Interviewer: What is the target?

Designer: It is a bacterial NlpC/P60 domain-containing protein, possibly just one domain of it. Every effect on binding here is a model's estimate from predicted structures, and nothing is measured.

Interviewer: The target sequence is MIGHVAAQIARDAATLGFNSTDFMSFSGAMCWDAVVMCMKKAGAADPGSITSASFSHVVSTSDPAVNHRTDMQHVPQGAFIGFFNPEGRLIHAMIATGFGCAAGNKNACIGVGSPVGWEVLDLGGKLHWVSGGVRIDGQRYTIHYRALD

The starting design, a 93-residue minibinder, is DDDDDEAIYAAFGVTPKEKKALKKIKKQQKKFIKAFKKYNKAKGKKKAKRLKKVKKEIVKLHKLLAKNPYLNGIPSEFTKDLRKDARQAGIIQ

Here is the predicted structure of the unmutated complex.
Amino acid sequence: MIGHVAAQIARDAATLGFNSTDFMSFSGAMCWDAVVMCMKKAGAADPGSITSASFSHVVSTSDPAVNHRTDMQHVPQGAFIGFFNPEGRLIHAMIATGFGCAAGNKNACIGVGSPVGWEVLDLGGKLHWVSGGVRIDGQRYTIHYRALD
Amino acid sequence: DDDDDEAIYAAFGVTPKEKKALKKIKKQQKKFIKAFKKYNKAKGKKKAKRLKKVKKEIVKLHKLLAKNPYLNGIPSEFTKDLRKDARQAGIIQ
Repeated sequence: MIGHVAAQIARDAATLGFNSTDFMSFSGAMCWDAVVMCMKKAGAADPGSITSASFSHVVSTSDPAVNHRTDMQHVPQGAFIGFFNPEGRLIHAMIATGFGCAAGNKNACIGVGSPVGWEVLDLGGKLHWVSGGVRIDGQRYTIHYRALD
Repeated sequence: DDDDDEAIYAAFGVTPKEKKALKKIKKQQKKFIKAFKKYNKAKGKKKAKRLKKVKKEIVKLHKLLAKNPYLNGIPSEFTKDLRKDARQAGIIQ
């Protein structure tokens, strides 16, 4: 499945760090762009459309929500994960790597990551979970995901 | 291109102040892209020197984003070619 391939690319890049061209490419991109690059490298022909209009459609608040810490463990590998603020604005994007983990670039914007580069984070274990989402800098964010088929 | 950027900014509710910060971020990304291309072509001792430059440009980019953390989700120079390819294939508008 392409989702498993994308997740493996994401994990390998994070593990190899600056010994990986993928790590450097992902680390130089915006969070959204890095996820799309990873998905395309895995063979996704259209990773949810990438026009200006499609960024609102790759993942949105209409997609399945992660309401509780334990739900994070069931997000499938390769899924596009979006963090939405109270106004519904997409603030951060990551790619699920399974078992409650996700990879992303510039994850400091969700309060738990390093500002240095592409990394895998245990979102289930590290985020401040509240009813129906997570609290980041005193604001309640929702998390939604769309599987990569 | 520039028209796609305006549509993206409108869809994401980007303010004029945020657009200014995005211009700085885009300029730094272009510096990273240059450094990365030179690194990929380099061999031997020059490759190690070019890697140091790549690291510095990544760190500078992350510092700019630390000042503007909510702009991380806005499309950048790296997806530009992907958007172009998809449009040429008729998959998207």

Where does it sit?

Designer: On a site that includes the target's helical residues Met24, Gly28, Trp32, Asp33 and Phe55, loop residues Phe18, Met30, Arg89 and Lys106, and strand residues Ile91 and His92. Each mutant is compared with the reference, the best design so far.

Interviewer: What do P75N and F78R do together in the binder?

Designer: The predicted effect is strongly negative. Both are loop positions: Pro75 grazes the target's Asp33, and Phe78 rests on its Gly28, Ala29 and Met37. The mutant has no reliable pose. Losing proline's stiffness or swapping a ring for a long, charged chain could each be responsible.

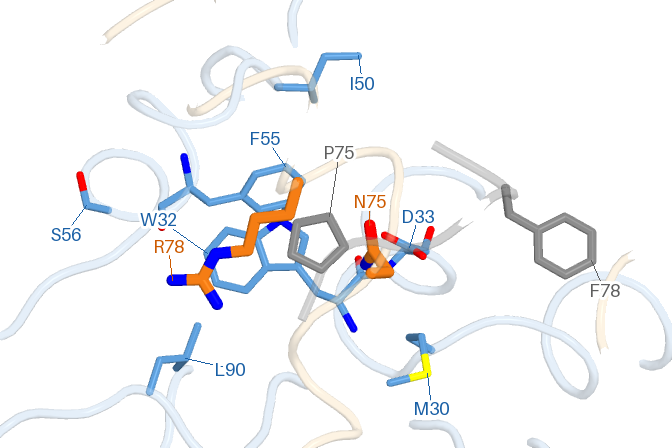
P75N and F78R on the reference pose near Trp32, Asp33 and Phe55, with old side chains gray, new ones orange and target residues blue. In every panel, a dashed line is a polar contact in that particular model; the text goes by what most predictions agree on, which may be fewer bonds.

Interviewer: How about L51Y with L71V?

Designer: This is a much poorer predicted binder. Leu51, in the binder's third helix, packs against the target's Met24, while loop residue Leu71 only brushes its Met30 and Arg89. The model cannot place the mutant confidently. Tyrosine may be too bulky, but valine could share the blame.

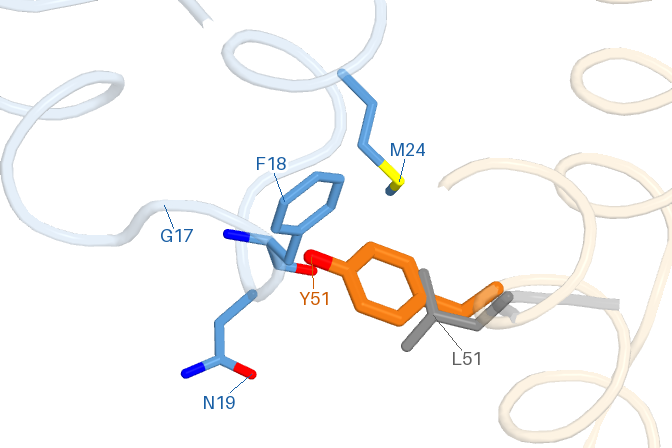
L51Y on the reference pose, with the target's Phe18 and Met24.

Interviewer: And Y70P?

Designer: Predicted affinity falls steeply. The binder's Tyr70 lies in a loop against the target's Ile91, and no dependable pose remains without it. Proline removes the aromatic surface and restricts the backbone, and either might unsettle the loop.

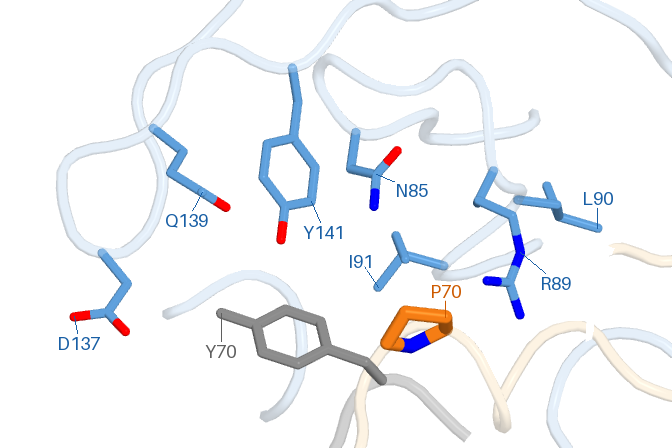
Y70P near the target's Arg89, Ile91 and Gln139.

Interviewer: What happens with F12M?

Designer: It is expected to hurt. Phe12, in the binder's first helix, packs against the target's Phe55, whereas methionine only skims its Arg89 and Leu90. The binder's Tyr39 gains contact with the target's Thr21, but a flexible chain seems a poor substitute for one ring against another.

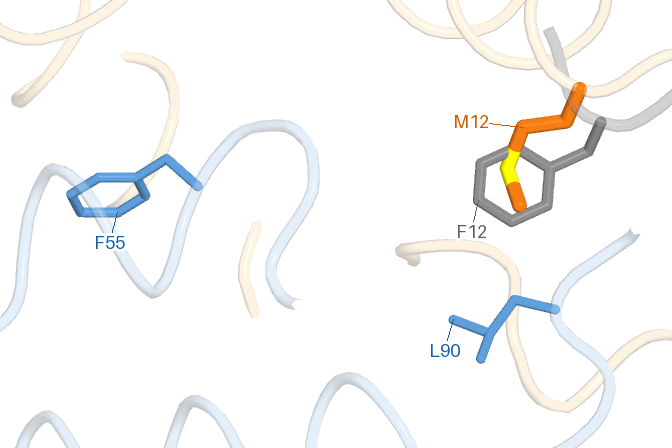
F12M with the target's Phe55 and Leu90.

Interviewer: What about G13A with L51F?

Designer: That mutant is far less likely to bind, by the model. The binder's Gly13 sits in a loop at the fringe of the target's Arg89, and Leu51 meets its Met24. No trustworthy pose emerges. Both aromatic replacements at 51 fare badly, which suggests crowding, but neither comes alone, and alanine might restrict the loop.

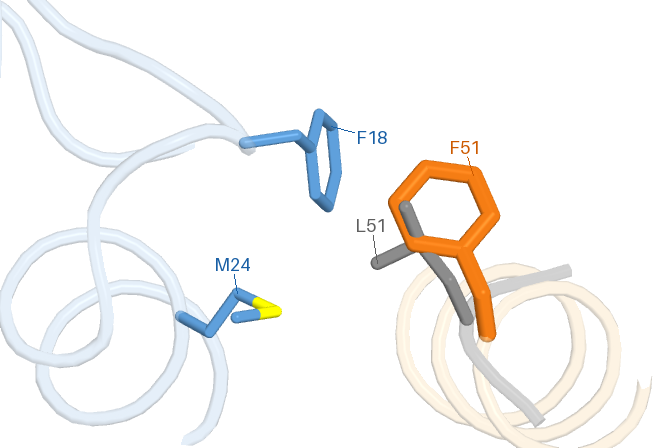
L51F on the reference pose, beside the target's Phe18 and Met24.

Interviewer: How does F78H fare?

Designer: The predicted effect is positive, and this becomes the reference. Phenylalanine in this binder loop touches the target's Gly28, Ala29 and Met37. Histidine keeps Met37 and trades the other two for Asp33. A smaller, polar ring plausibly suits a spot between a methionine and an acid.

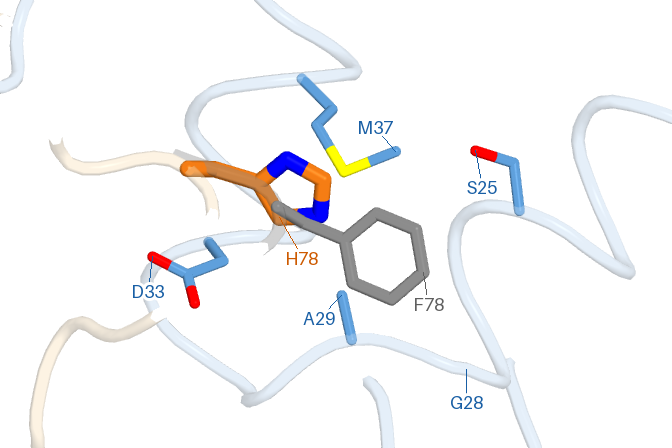
F78H among the target's Gly28, Ala29, Asp33 and Met37.

Interviewer: And H78K at the same position?

Designer: Predicted affinity falls, so histidine stays. Lysine gives up the packing on the target's Asp33 and Met37 and finds no lasting partner. Elsewhere, the binder's Gln29 and His62 gain hydrogen bonds, while its Ile25 and Leu61 lose packing contacts. A compact ring appears to fit better than a long positive chain, even with an acid nearby.

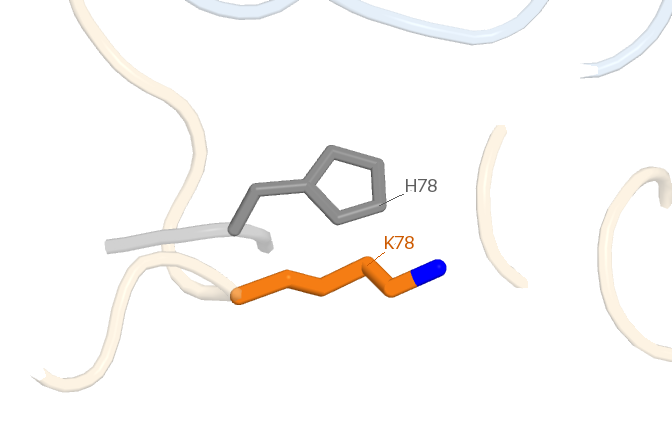
H78K with the old binder overlaid on the new pose, and no target residue near enough to draw.

Interviewer: What do Y39W and I91E do?

Designer: They are expected to hurt badly. Tyr39, in the binder's second helix, lies against the target's Met24, and the binder's own Ile91, near its end, against the target's Phe55. The mutant's placement is uncertain. Extra bulk at one hydrophobic contact or a charge at the other could account for it.

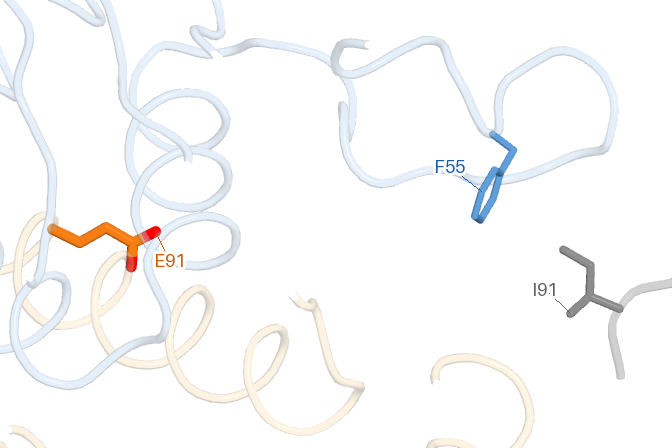
I91E on the reference pose, beside the target's Phe55.

Interviewer: How about D85S?

Designer: It makes a far poorer predicted binder. Asp85, in the binder's fourth helix, leans on the target's Thr51. Serine is shorter and uncharged, but with no convincing pose for the mutant, the contacts cannot say why it does so poorly.

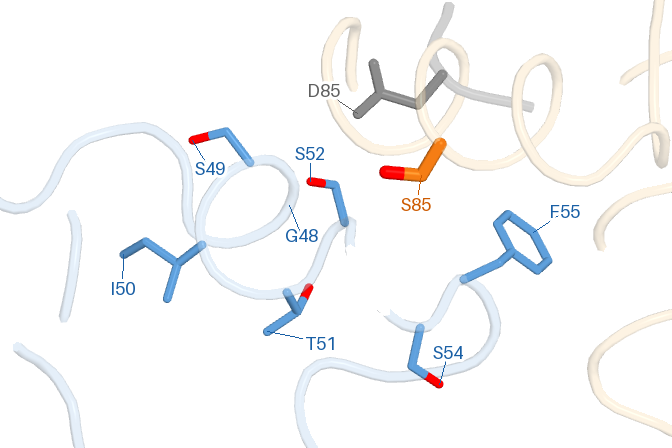
D85S near the target's Thr51, Ser52 and Phe55.

Interviewer: And L82I?

Designer: The predicted effect is large and negative. Leu82, in the same binder helix, has no consistent target contact. Isoleucine reaches the target's Trp32, and the binder's Asp81 gains a salt bridge to its Lys40, so the contacts do not explain the drop. Branching close to the backbone may suit the helix less well.

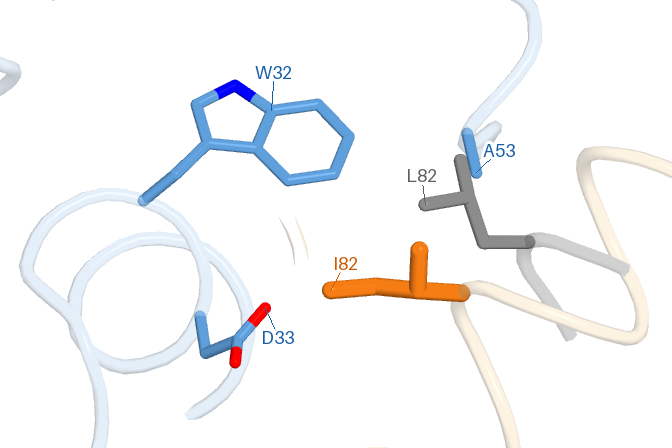
L82I with the old binder overlaid on the new pose, near the target's Trp32, Asp33 and Ala53.

Interviewer: What happens when I74V accompanies D85S?

Designer: Predicted affinity rises, and both mutations join His78 in the new reference. In the binder's loop, Val74 just grazes the target's Met30 and Arg89, as isoleucine does. Position 85 moves from the target's Thr51 to its Phe55, which the binder's Ala11 now also touches. The binder's His62 gains a hydrogen bond to the target's Asn105, while its Asn72 loses one to the backbone of the target's Cys31.

D85S alone fares badly, so valine makes the difference in this pairing, perhaps by letting the loop and helix settle differently. Its effect without serine is unknown.

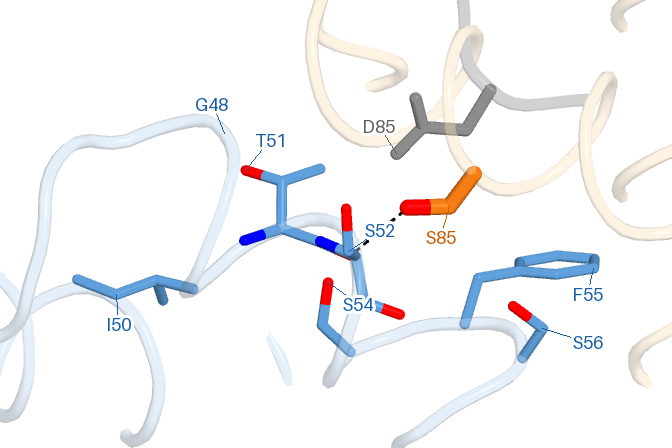
D85S in the double mutant, with the target's Thr51, Ser54 and Phe55.

Interviewer: What about L71F with S85P?

Designer: By the model, the mutant is much less likely to bind. The binder's Phe71 rests more fully on the target's Met30 than leucine does, but Pro85 loses hold of its Phe55. The pose shifts, and the binder's Ala11, Phe32 and Phe36 lose contacts with the target's Phe55, Gly28 and Thr21, respectively. Proline may distort the helix, though the larger ring could also displace the binder.

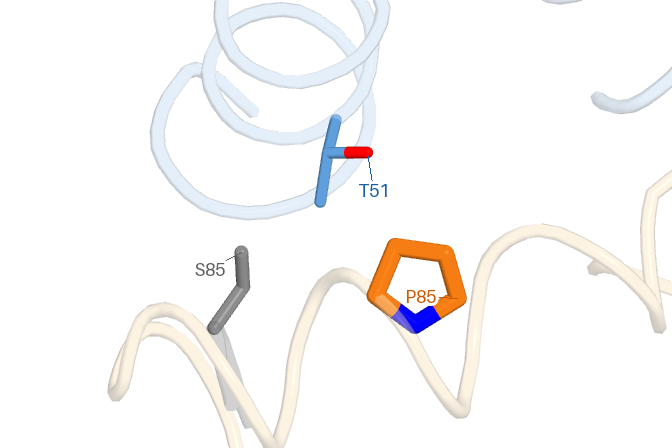
S85P with the old binder overlaid on the new pose, near the target's Thr51.

Interviewer: And T79S with K80P?

Designer: The predicted effect is about neutral, so the reference stands. These binder positions, where the loop enters the fourth helix, make no persistent target contact in either the reference or the mutant. The binder's Tyr70 adds a hydrogen bond to the target's Gln139 without evident benefit. Proline is often tolerated at the start of a helix, which may apply here.

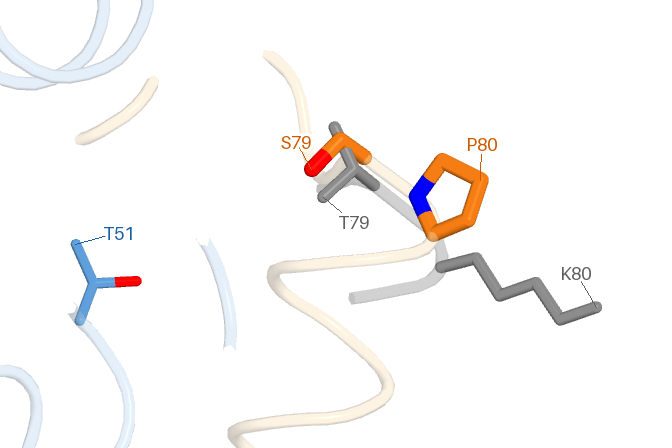
T79S and K80P, with the target's Thr51.

Interviewer: How do F12K and S76L fare?

Designer: Predicted affinity falls sharply. In the reference, the binder's Phe12 nestles against the target's Trp32 and Phe55, and loop residue Ser76 hydrogen-bonds to its Asp33 through both backbone and side chain. The model finds no secure pose for the mutant. Lysine brings charge to an aromatic patch and leucine removes a hydroxyl beside an acid, so either could be costly.

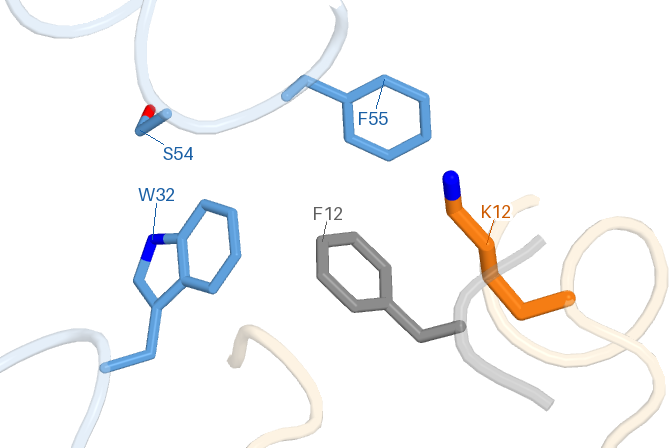
F12K on the reference pose, near the target's Trp32, Ser54 and Phe55.

Interviewer: What does L65M do?

Designer: It is expected to hurt considerably. In the binder's third helix, methionine touches the target's Met30 and Lys106 just as leucine does. Farther away, the binder's Gln29 gains a hydrogen bond to the target's Gly28 backbone, but its Ala11, Lys55 and His62 lose contacts with the target's Phe55, Phe18 and Asn105, respectively. Leucine's branched shape may hold the helix in a better position.

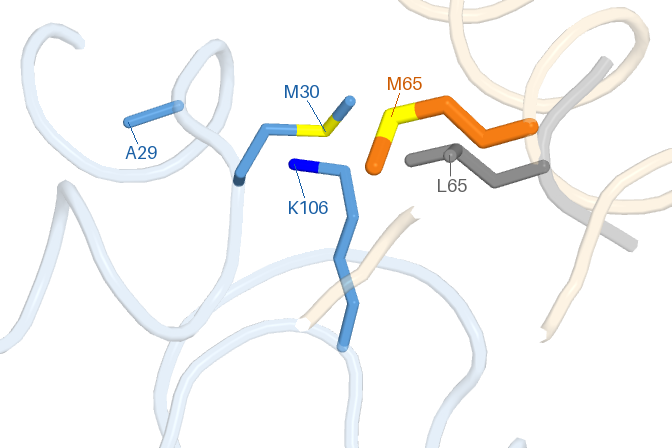
L65M beside the target's Ala29, Met30 and Lys106.

Interviewer: Which design comes out best overall?

Designer: The one carrying I74V, F78H and D85S. It is a far better predicted binder than the start, and the model is confident in its interface. Its sequence is DDDDDEAIYAAFGVTPKEKKALKKIKKQQKKFIKAFKKYNKAKGKKKAKRLKKVKKEIVKLHKLLAKNPYLNGVPSEHTKDLRKSARQAGIIQ

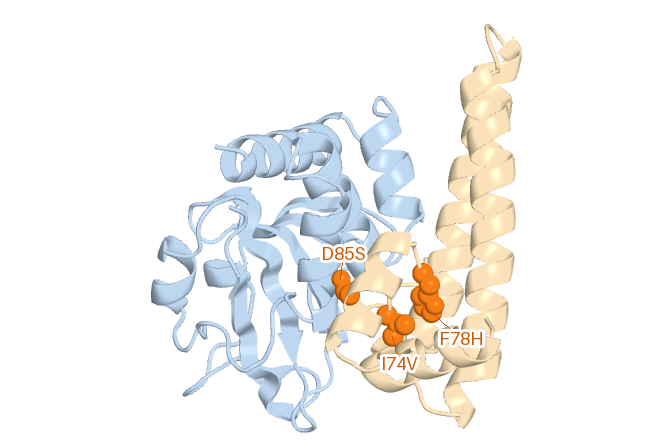
The final complex, with the target pale blue, the binder pale orange and side chains that differ from the start as orange spheres.

Interviewer: What does this target want from a binder?

Designer: The predictions favor hydrophobic cover on two patches. The target's Phe18 and Met24 are covered by the binder's Phe36, Tyr39, Leu51, Val54 and Ile58. Its Phe55 gathers the binder's Ala11, Phe12, Leu82, Ser85, Ala86 and Ile91, with a ring preferred at 12. The binder also does best keeping Leu65 against the target's Met30 and Lys106, and Tyr70 against the target's Ile91.

Polar groups complete the modelled interface. The binder's Glu18 pairs with the target's Arg89, its His62 bonds to Asn105 and nearby target backbone, its Asn72 to the target's Cys31 and His92, and its Ser76 to the target's Asp33. Histidine is favored at binder position 78, although it is not among the final design's main contacts, and Ser85 is favored only alongside Val74.

The predictions argue against lysine at 78, proline at 70, and even mild swaps of the leucines at 65 and 82. Extra bulk facing the target's Met24 and charge facing its Phe55 also look risky, though that evidence comes only from paired mutations.